Replacements in an antibody Fv against a DUF1059 domain-containing protein

The target is a bacterial DUF1059 domain-containing protein: MKQNELGLKNGKWLIANCGNYPSESNCKVVLMAPDNQREDLLDAVVDHAVKCHGHANNRELRNEISKMLETMIVS

The starting Fv, numbered sequentially along each chain, is: VH: QVQLQQSGTELMRPGASVKISCKAFGYTFTGYDMNWMKQRPGQGLDWIGYIRPRNDKATNNRKFKGKATLTVDRSSSTAYMELSSLTSEDSAVYYCARAAPIIPYFAYWGQGTLVTVSA VL: DIVLTQSPTYLAVSLGQRATISCRASESVSKGGNSFLHWYQQKPGQPPKLLIYRASDLESGIPARFSGSGSRTDFTLTINPVETDDVATYYCQQSLKRPFTFGSGTKLEIK

Computed backbone of the complex, before any changes:
Amino acid sequence: MKQNELGLKNGKWLIANCGNYPSESNCKVVLMAPDNQREDLLDAVVDHAVKCHGHANNRELRNEISKMLETMIVS
Amino acid sequence: QVQLQQSGTELMRPGASVKISCKAFGYTFTGYDMNWMKQRPGQGLDWIGYIRPRNDKATNNRKFKGKATLTVDRSSSTAYMELSSLTSEDSAVYYCARAAPIIPYFAYWGQGTLVTVSA
Amino acid sequence: DIVLTQSPTYLAVSLGQRATISCRASESVSKGGNSFLHWYQQKPGQPPKLLIYRASDLESGIPARFSGSGSRTDFTLTINPVETDDVATYYCQQSLKRPFTFGSGTKLEIK
Repeated sequence: MKQNELGLKNGKWLIANCGNYPSESNCKVVLMAPDNQREDLLDAVVDHAVKCHGHANNRELRNEISKMLETMIVS
Repeated sequence: QVQLQQSGTELMRPGASVKISCKAFGYTFTGYDMNWMKQRPGQGLDWIGYIRPRNDKATNNRKFKGKATLTVDRSSSTAYMELSSLTSEDSAVYYCARAAPIIPYFAYWGQGTLVTVSA
Repeated sequence: DIVLTQSPTYLAVSLGQRATISCRASESVSKGGNSFLHWYQQKPGQPPKLLIYRASDLESGIPARFSGSGSRTDFTLTINPVETDDVATYYCQQSLKRPFTFGSGTKLEIK
């Protein structure tokens, strides 16, 4: 399935890919959102990290996640 | 204000066991992995392992399997490392360090605990 | 296990000059655009002090004369300009694969 077949709008997207980080569960979850929804994406990734990976829900976690977001251009 | 306070110097005999403590202050103890490192005099650092305080799950470097046992007491926010069957090779400074979430790097270290094993 | 080889083992640099320390990993310590390579300073009788994390990110409170660069297997810590307070041993450390490992160390002296 191509990106366009998923209904993704053209433009800049932010991605959090758990598969790029070592974890006890070998997590493969990928979370993504358009660039203008950065805070919504951060909320979702923090919730995932807290509930599934046991991290403390605090500013440090959110800041670390913010630094690890990757970009992708959909065209 | 994150601080890790380790127990004091231990003078031990071969064959004994010693338990080193690392008391955590200034953060949610159960939300971060606690790591332990060994440093022999004039030498580099060996990673011993870490423990996850939330569920007591420990992961040791195989080099220290059977030598080091990692535990926590959540009620006192304290991590412990027990070294068994001590030999002169265990004489070192031991550090606890809190890992950052997601990508483990160590911004916060205890002051170190010197263990000396002599006949 | 990932072996981290630092060079040089000993480094003497004049005050005000540039010090360059290399860390080479036996296999890549980068994944997904992130490098799991970190740098520490250690003075006698003290625990290691974090300087740089993720290859190039400066830790809070560390002077900007410290910088890090590199990716995959080749990494560099740069101190420019070198000051007397920088006399110490420097270690790289990787956290991509367990067991986490440290480099062999580089001792910086003022000549």

Every structure and outcome here comes from computation, not from an assay.

The first variant is heavy-chain G31L/I102N. Gly31 grazes target Gly54, His55 and Ala56, while Ile102 in CDR-H3 nestles among target Tyr21, His55, Leu61, Ile65 and Met68. The computed result is weaker binding, so the starting design remains the incumbent, the best so far. Leu31 meets Ala56, but Asn102 keeps only Tyr21 and Leu61. A polar amide probably suits this largely hydrophobic patch poorly, although the two replacements are not tested separately.

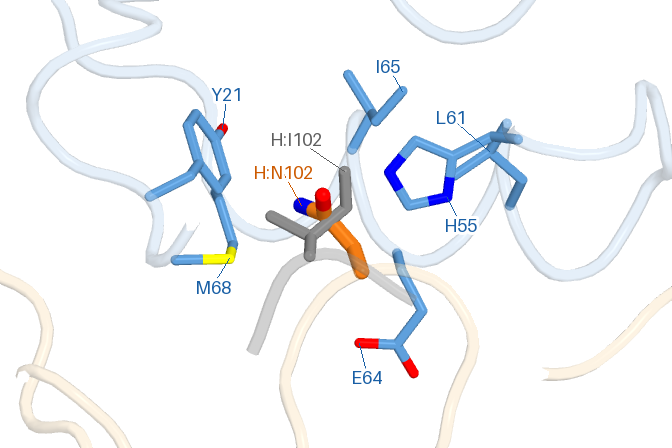
Heavy-chain I102N, with the old side chain gray, the new one orange, and target residues including Tyr21, Leu61, Ile65 and Met68 blue. Dashes in these pictures mark polar contacts in a single prediction; the text follows the consensus of the predictions, so the two can differ.

Heavy-chain Y32F is paired with light-chain F36Y. Tyr32 hydrogen-bonds to target Asn58 and Glu60, and Phe36 rests against target Tyr21 and Pro22. The pair is a predicted improvement on the incumbent and is carried forward. Phe32 gives up the hydrogen bonds but stays against Glu60, while Tyr36 bonds to the backbone of target Asn20 and contacts Pro22 and Met68. The added hydroxyl may anchor CDR-L1 while preserving aromatic packing, though either replacement could account for the gain.

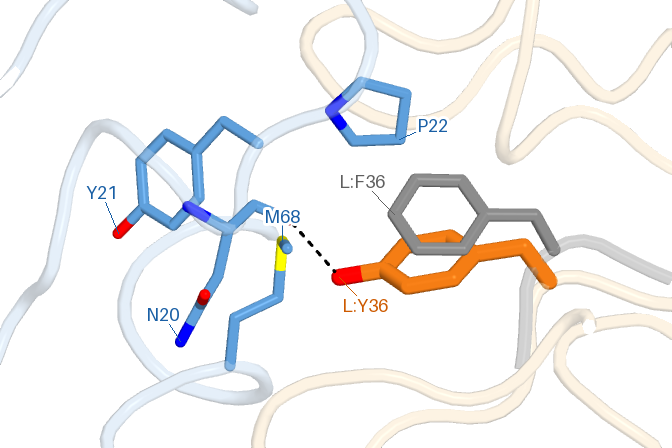
Light-chain F36Y with target Asn20, Tyr21, Pro22 and Met68.

The next variant combines heavy-chain G31R with light-chain K31H. The glycine lies at the fringe of target Ala56 and Asn58, and the lysine bonds to the backbone of target Gly19 and lies along Asn20. Together they sharply lower predicted affinity, and the incumbent stands. The variant cannot be placed reliably on the target, so no contacts are available to explain the loss.

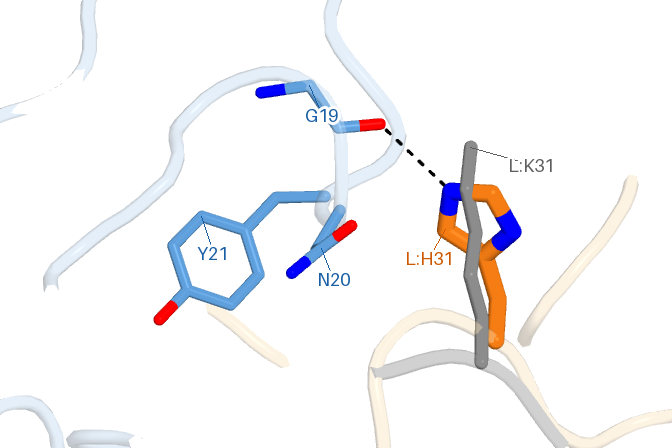
Light-chain K31H with target Gly19, Asn20 and Tyr21.

Heavy-chain R52K alters a CDR-H2 arginine that forms a salt bridge with target Glu24 and a hydrogen bond to the His53 backbone. It is predicted to leave binding about the same and is not kept. Lys52 only brushes His53, but heavy-chain Tyr50, Lys57 and Thr59 now engage Glu24, which may compensate for the lost bridge.

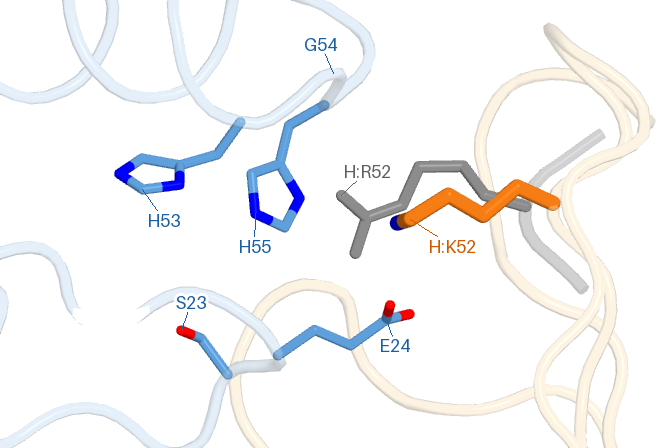
Heavy-chain R52K with target Glu24, His53 and Gly54.

Light-chain G33E adds a side chain at a CDR-L1 position that has no consistent target contact. Computed binding is tighter, and the variant becomes the incumbent. Glu33 lies against target Glu70, bonds to it through its own backbone, and forms hydrogen bonds with target Thr71. Neighbouring light-chain Asn34 also gains a bond to the backbone of target Met68. These links along the target's strand and adjoining loop apparently outweigh the cost of bringing two glutamates close together.

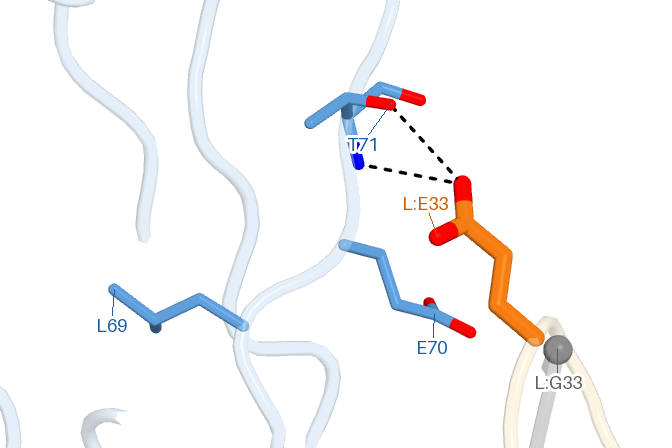
Light-chain G33E with target Leu69, Glu70 and Thr71.

Heavy-chain G31W/R52Y introduces two aromatic residues. Gly31 has marginal contact with target Ala56 and Asn58, and Arg52 bonds to the target backbone at His53 and Gly54. The prediction is a regression from the incumbent, and both are dropped. Trp31 covers Ala56 and Asn58 and Tyr52 keeps the Gly54 bond, but the CDR-H3 backbone loses hydrogen bonds to target His55 and Glu64. Added bulk at the edge may shift the central loop out of position.

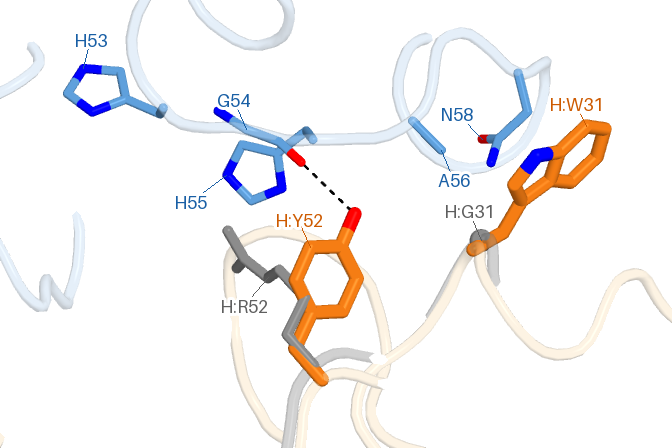
Heavy-chain G31W/R52Y with target His53, Gly54, Ala56 and Asn58.

Heavy-chain I103S shrinks a CDR-H3 residue that contacts target Glu64 and Met68 and bonds to Glu64 through its backbone. The replacement raises predicted affinity and is retained. Ser103 only skims target Pro22 and Met68, while heavy-chain Pro101 gains contact with Glu64 and heavy-chain Arg54 bonds to the target backbone at Gly54 and His55. A small polar residue may sit more comfortably near the charged Glu64, but several hydrogen bonds also disappear, so the contacts do not fully explain the gain.

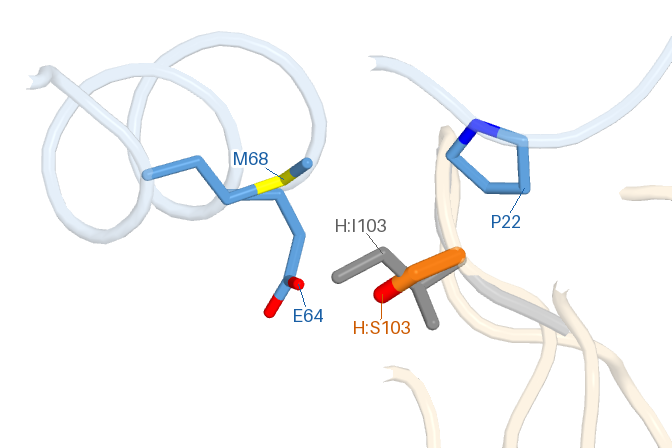
Heavy-chain I103S with target Pro22, Glu64 and Met68.

Heavy-chain P101G replaces a proline that sits against Glu60, Leu61 and Glu64 on a target helix. It is predicted to weaken binding greatly, and the proline stays. Gly101 scarcely reaches Glu64, and adjacent heavy-chain Ile102 loses target Ile65. The ring probably supplies both a nonpolar surface and a restraint on the shape of CDR-H3, neither of which glycine offers.

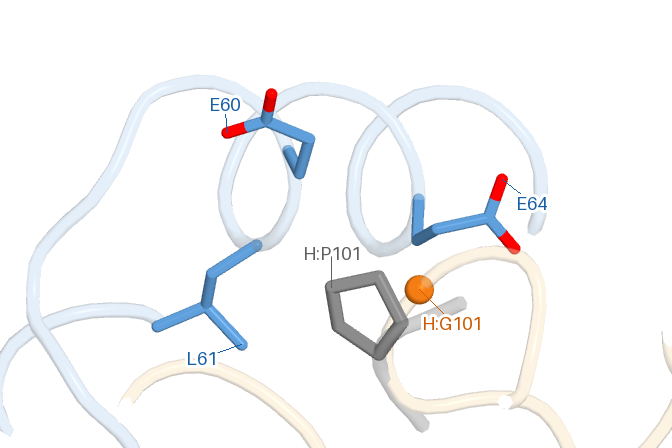
Heavy-chain P101G with target Glu60, Leu61 and Glu64.

Light-chain Y36L exchanges the tyrosine that bonds to the backbone of target Asn20 and contacts Pro22 and Met68. Computed binding is much weaker, and the variant is discarded. Leu36 touches only target Tyr21, light-chain Lys31 loses its bond to target Gly19, and light-chain Asn34 no longer lies against Met68. Lacking both the ring's reach and the hydroxyl, leucine seems to loosen the hold of CDR-L1 more widely.

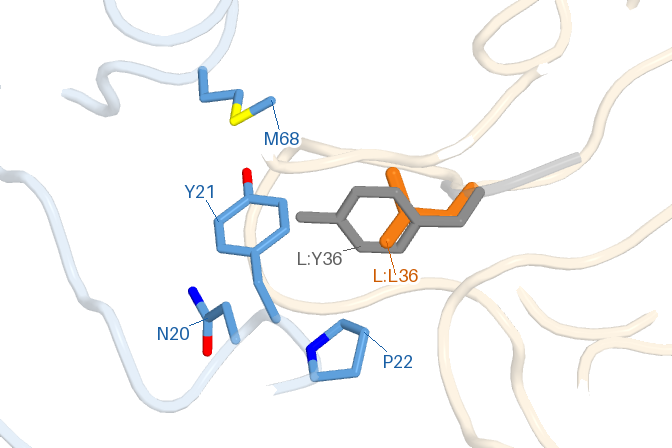
Light-chain Y36L with target Asn20, Tyr21, Pro22 and Met68.

Heavy-chain R54I/S103V is combined with light-chain K31Q/E33R. In the heavy chain, Arg54 bonds to the backbone of target Gly54 and His55 and touches Ala56, while Ser103 makes little contact. In the light chain, Lys31 engages target Gly19 and Asn20, and Glu33 engages target Glu70 and Thr71. The variant is modelled as a step back from the incumbent and is not kept. Val103 restores isoleucine-like contacts with target Glu64 and Met68, and Gln31 preserves the lysine's contacts. Ile54 loses the arginine's hydrogen bonds, and Arg33 bonds to the backbone of target Leu69 instead of Thr71. The lost bonds or the return of a branched hydrophobic residue at position 103 may contribute, but no cause is isolated.

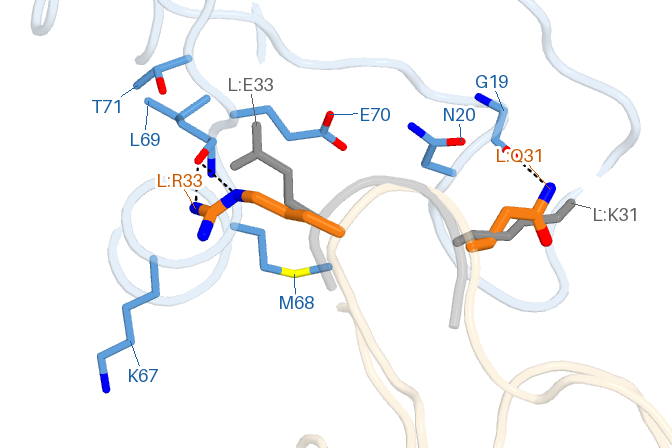
Light-chain K31Q/E33R with target Gly19, Asn20, Leu69, Glu70 and Thr71.

Heavy-chain G31E/D33P/P104N is combined with light-chain N34W. Gly31 bonds through its backbone to target Asn58, Asp33 and Pro104 have no persistent target contact, and Asn34 touches target Met68 and bonds to its backbone. The combination raises predicted affinity, and all four replacements enter the incumbent. Trp34 spreads across target Tyr21, Met68, Leu69 and Glu70, while Glu31 contacts target Ala56 and bonds to Asn58. Pro33 and Asn104 remain out of steady contact, and heavy-chain Arg98 regains a salt bridge with target Glu60. Covering nonpolar surface with the broad indole ring is a plausible benefit, but its share cannot be separated from the rest.

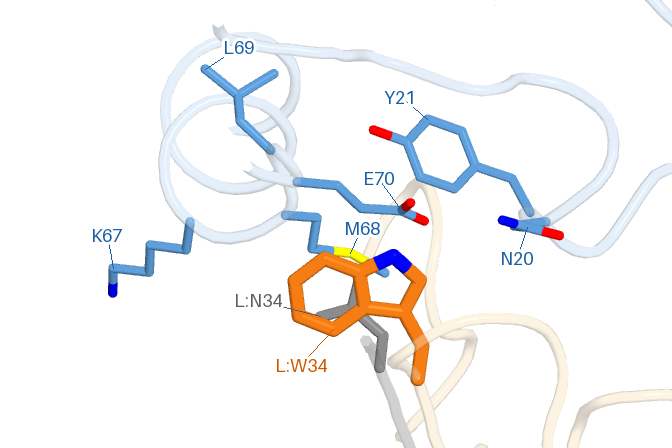
Light-chain N34W with target Tyr21, Met68, Leu69 and Glu70.

Heavy-chain R52L/P101K changes an arginine now only loosely touching target Glu24, His53 and Gly54, and the proline against target Glu60 and Leu61. The pair is predicted to weaken binding severely and is rejected. No dependable bound arrangement emerges, so the reason is uncertain, although the result agrees with the earlier cost of removing Pro101.

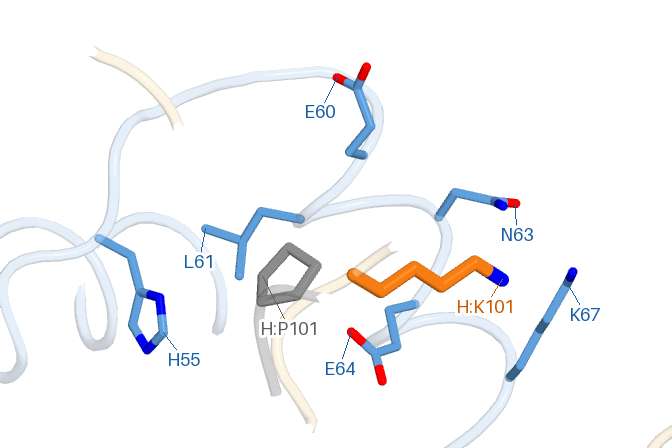
Heavy-chain P101K, laid onto the incumbent's pose, with target Glu60, Leu61 and Glu64.

Heavy-chain F32R places a positive charge where a phenyl ring lies against target Glu60. Computed binding is weaker, and Phe32 remains. Arg32 does form a salt bridge with Glu60, but heavy-chain Ile102 and Ser103 lose their backbone bonds to target Glu64. Because heavy-chain Arg98 already pairs with Glu60, a second arginine may add too little to repay the lost ring packing and the disturbance to CDR-H3.

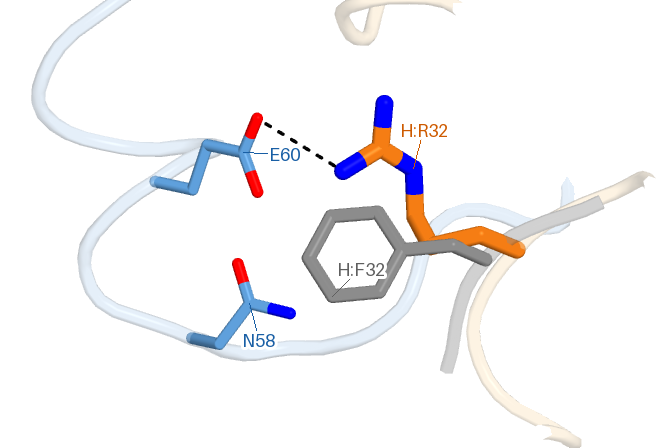
Heavy-chain F32R with target Asn58 and Glu60.

Heavy-chain Y105S shortens a CDR-H3 residue that now only grazes target Glu64. The prediction is essentially no change from the incumbent, which keeps its tyrosine. Ser105 has no regular target contact, suggesting that the ring contributes little to the interface at this stage.

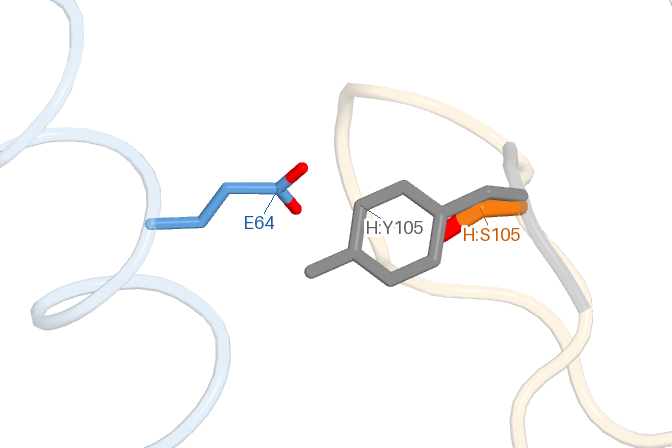
Heavy-chain Y105S with target Glu64.

Heavy-chain E31Y replaces the glutamate that contacts target Ala56 and hydrogen-bonds to Asn58. It lowers predicted affinity and is set aside. Tyr31 lies against both residues without the hydrogen bond, and the salt bridge from heavy-chain Arg98 to target Glu60 disappears. Polar interactions appear to be worth more here than added packing, consistent with the earlier variants carrying leucine or tryptophan at this position.

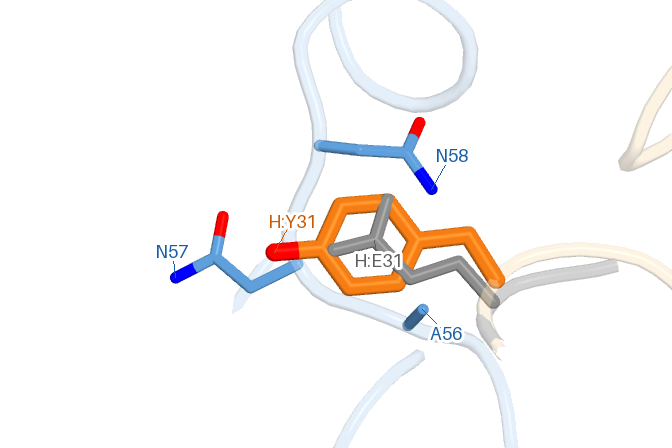
Heavy-chain E31Y with target Ala56, Asn57 and Asn58.

Heavy-chain T59Y enlarges a CDR-H2 residue in glancing contact with target Glu24. It is predicted to leave binding roughly unchanged and is not adopted. Tyr59 finds no lasting partner on the target, probably because the position is peripheral.

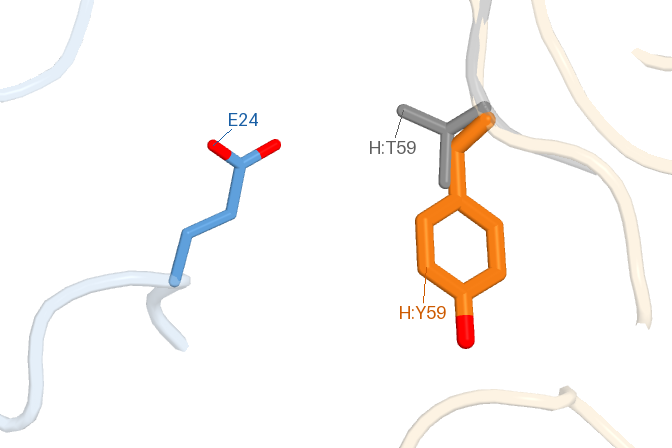
Heavy-chain T59Y with target Glu24.

Heavy-chain T59S removes a methyl group from the same threonine near target Glu24. Computed binding is about the same, and the incumbent stands. Ser59 also lacks consistent contact, and the tolerance of both larger and smaller residues suggests that this position matters little.

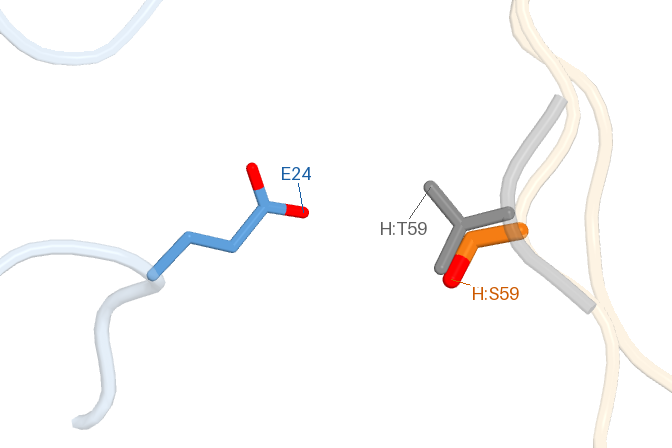
Heavy-chain T59S with target Glu24.

The best design overall carries heavy-chain G31E/Y32F/D33P/I103S/P104N and light-chain G33E/N34W/F36Y. It is predicted to bind far better than the starting Fv, and its interface is modelled with confidence.

Its sequence is: VH: QVQLQQSGTELMRPGASVKISCKAFGYTFTEFPMNWMKQRPGQGLDWIGYIRPRNDKATNNRKFKGKATLTVDRSSSTAYMELSSLTSEDSAVYYCARAAPISNYFAYWGQGTLVTVSA VL: DIVLTQSPTYLAVSLGQRATISCRASESVSKGEWSYLHWYQQKPGQPPKLLIYRASDLESGIPARFSGSGSRTDFTLTINPVETDDVATYYCQQSLKRPFTFGSGTKLEIK

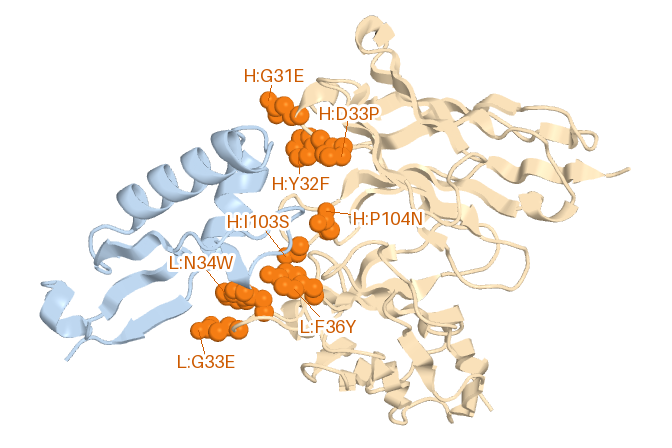
The whole final complex, with the target pale blue, the binder pale orange and the side chains that differ from the start as orange spheres.

The predictions favor a binder that holds this target with CDR-H3 and CDR-L1. In the heavy chain, that means a rigid proline at 101 against target Glu60 and Leu61, and a hydrophobic isoleucine at 102 among target Tyr21, Leu61, Ile65 and Met68. A small polar serine is preferred at 103, where it hydrogen-bonds to target Glu64 in the final model. Alongside these, heavy-chain Phe32 and Arg98 offer target Glu60 a ring and a countercharge, and heavy-chain Glu31 offers target Asn58 a hydrogen-bond partner.

In the light chain, the predictions favor tyrosine at 36, reaching the backbone of target Asn20, and glutamate over glycine at 33, despite the nearby target Glu70. Lys31 bonds to the backbone of target Gly19, and Trp34 covers the surface around target Tyr21 and Met68, although the tryptophan is tested only in combination.

The predictions argue most clearly against removing heavy-chain Pro101 or trading light-chain Tyr36 for a shorter aliphatic residue. They also disfavor arginine at heavy-chain 32, a bulky aromatic at heavy-chain 31 and, less certainly, a polar residue at heavy-chain 102. The replacements tried at heavy-chain 59 and 105 make little difference, and a new contact at the edge is not expected to help when it unsettles those already in place.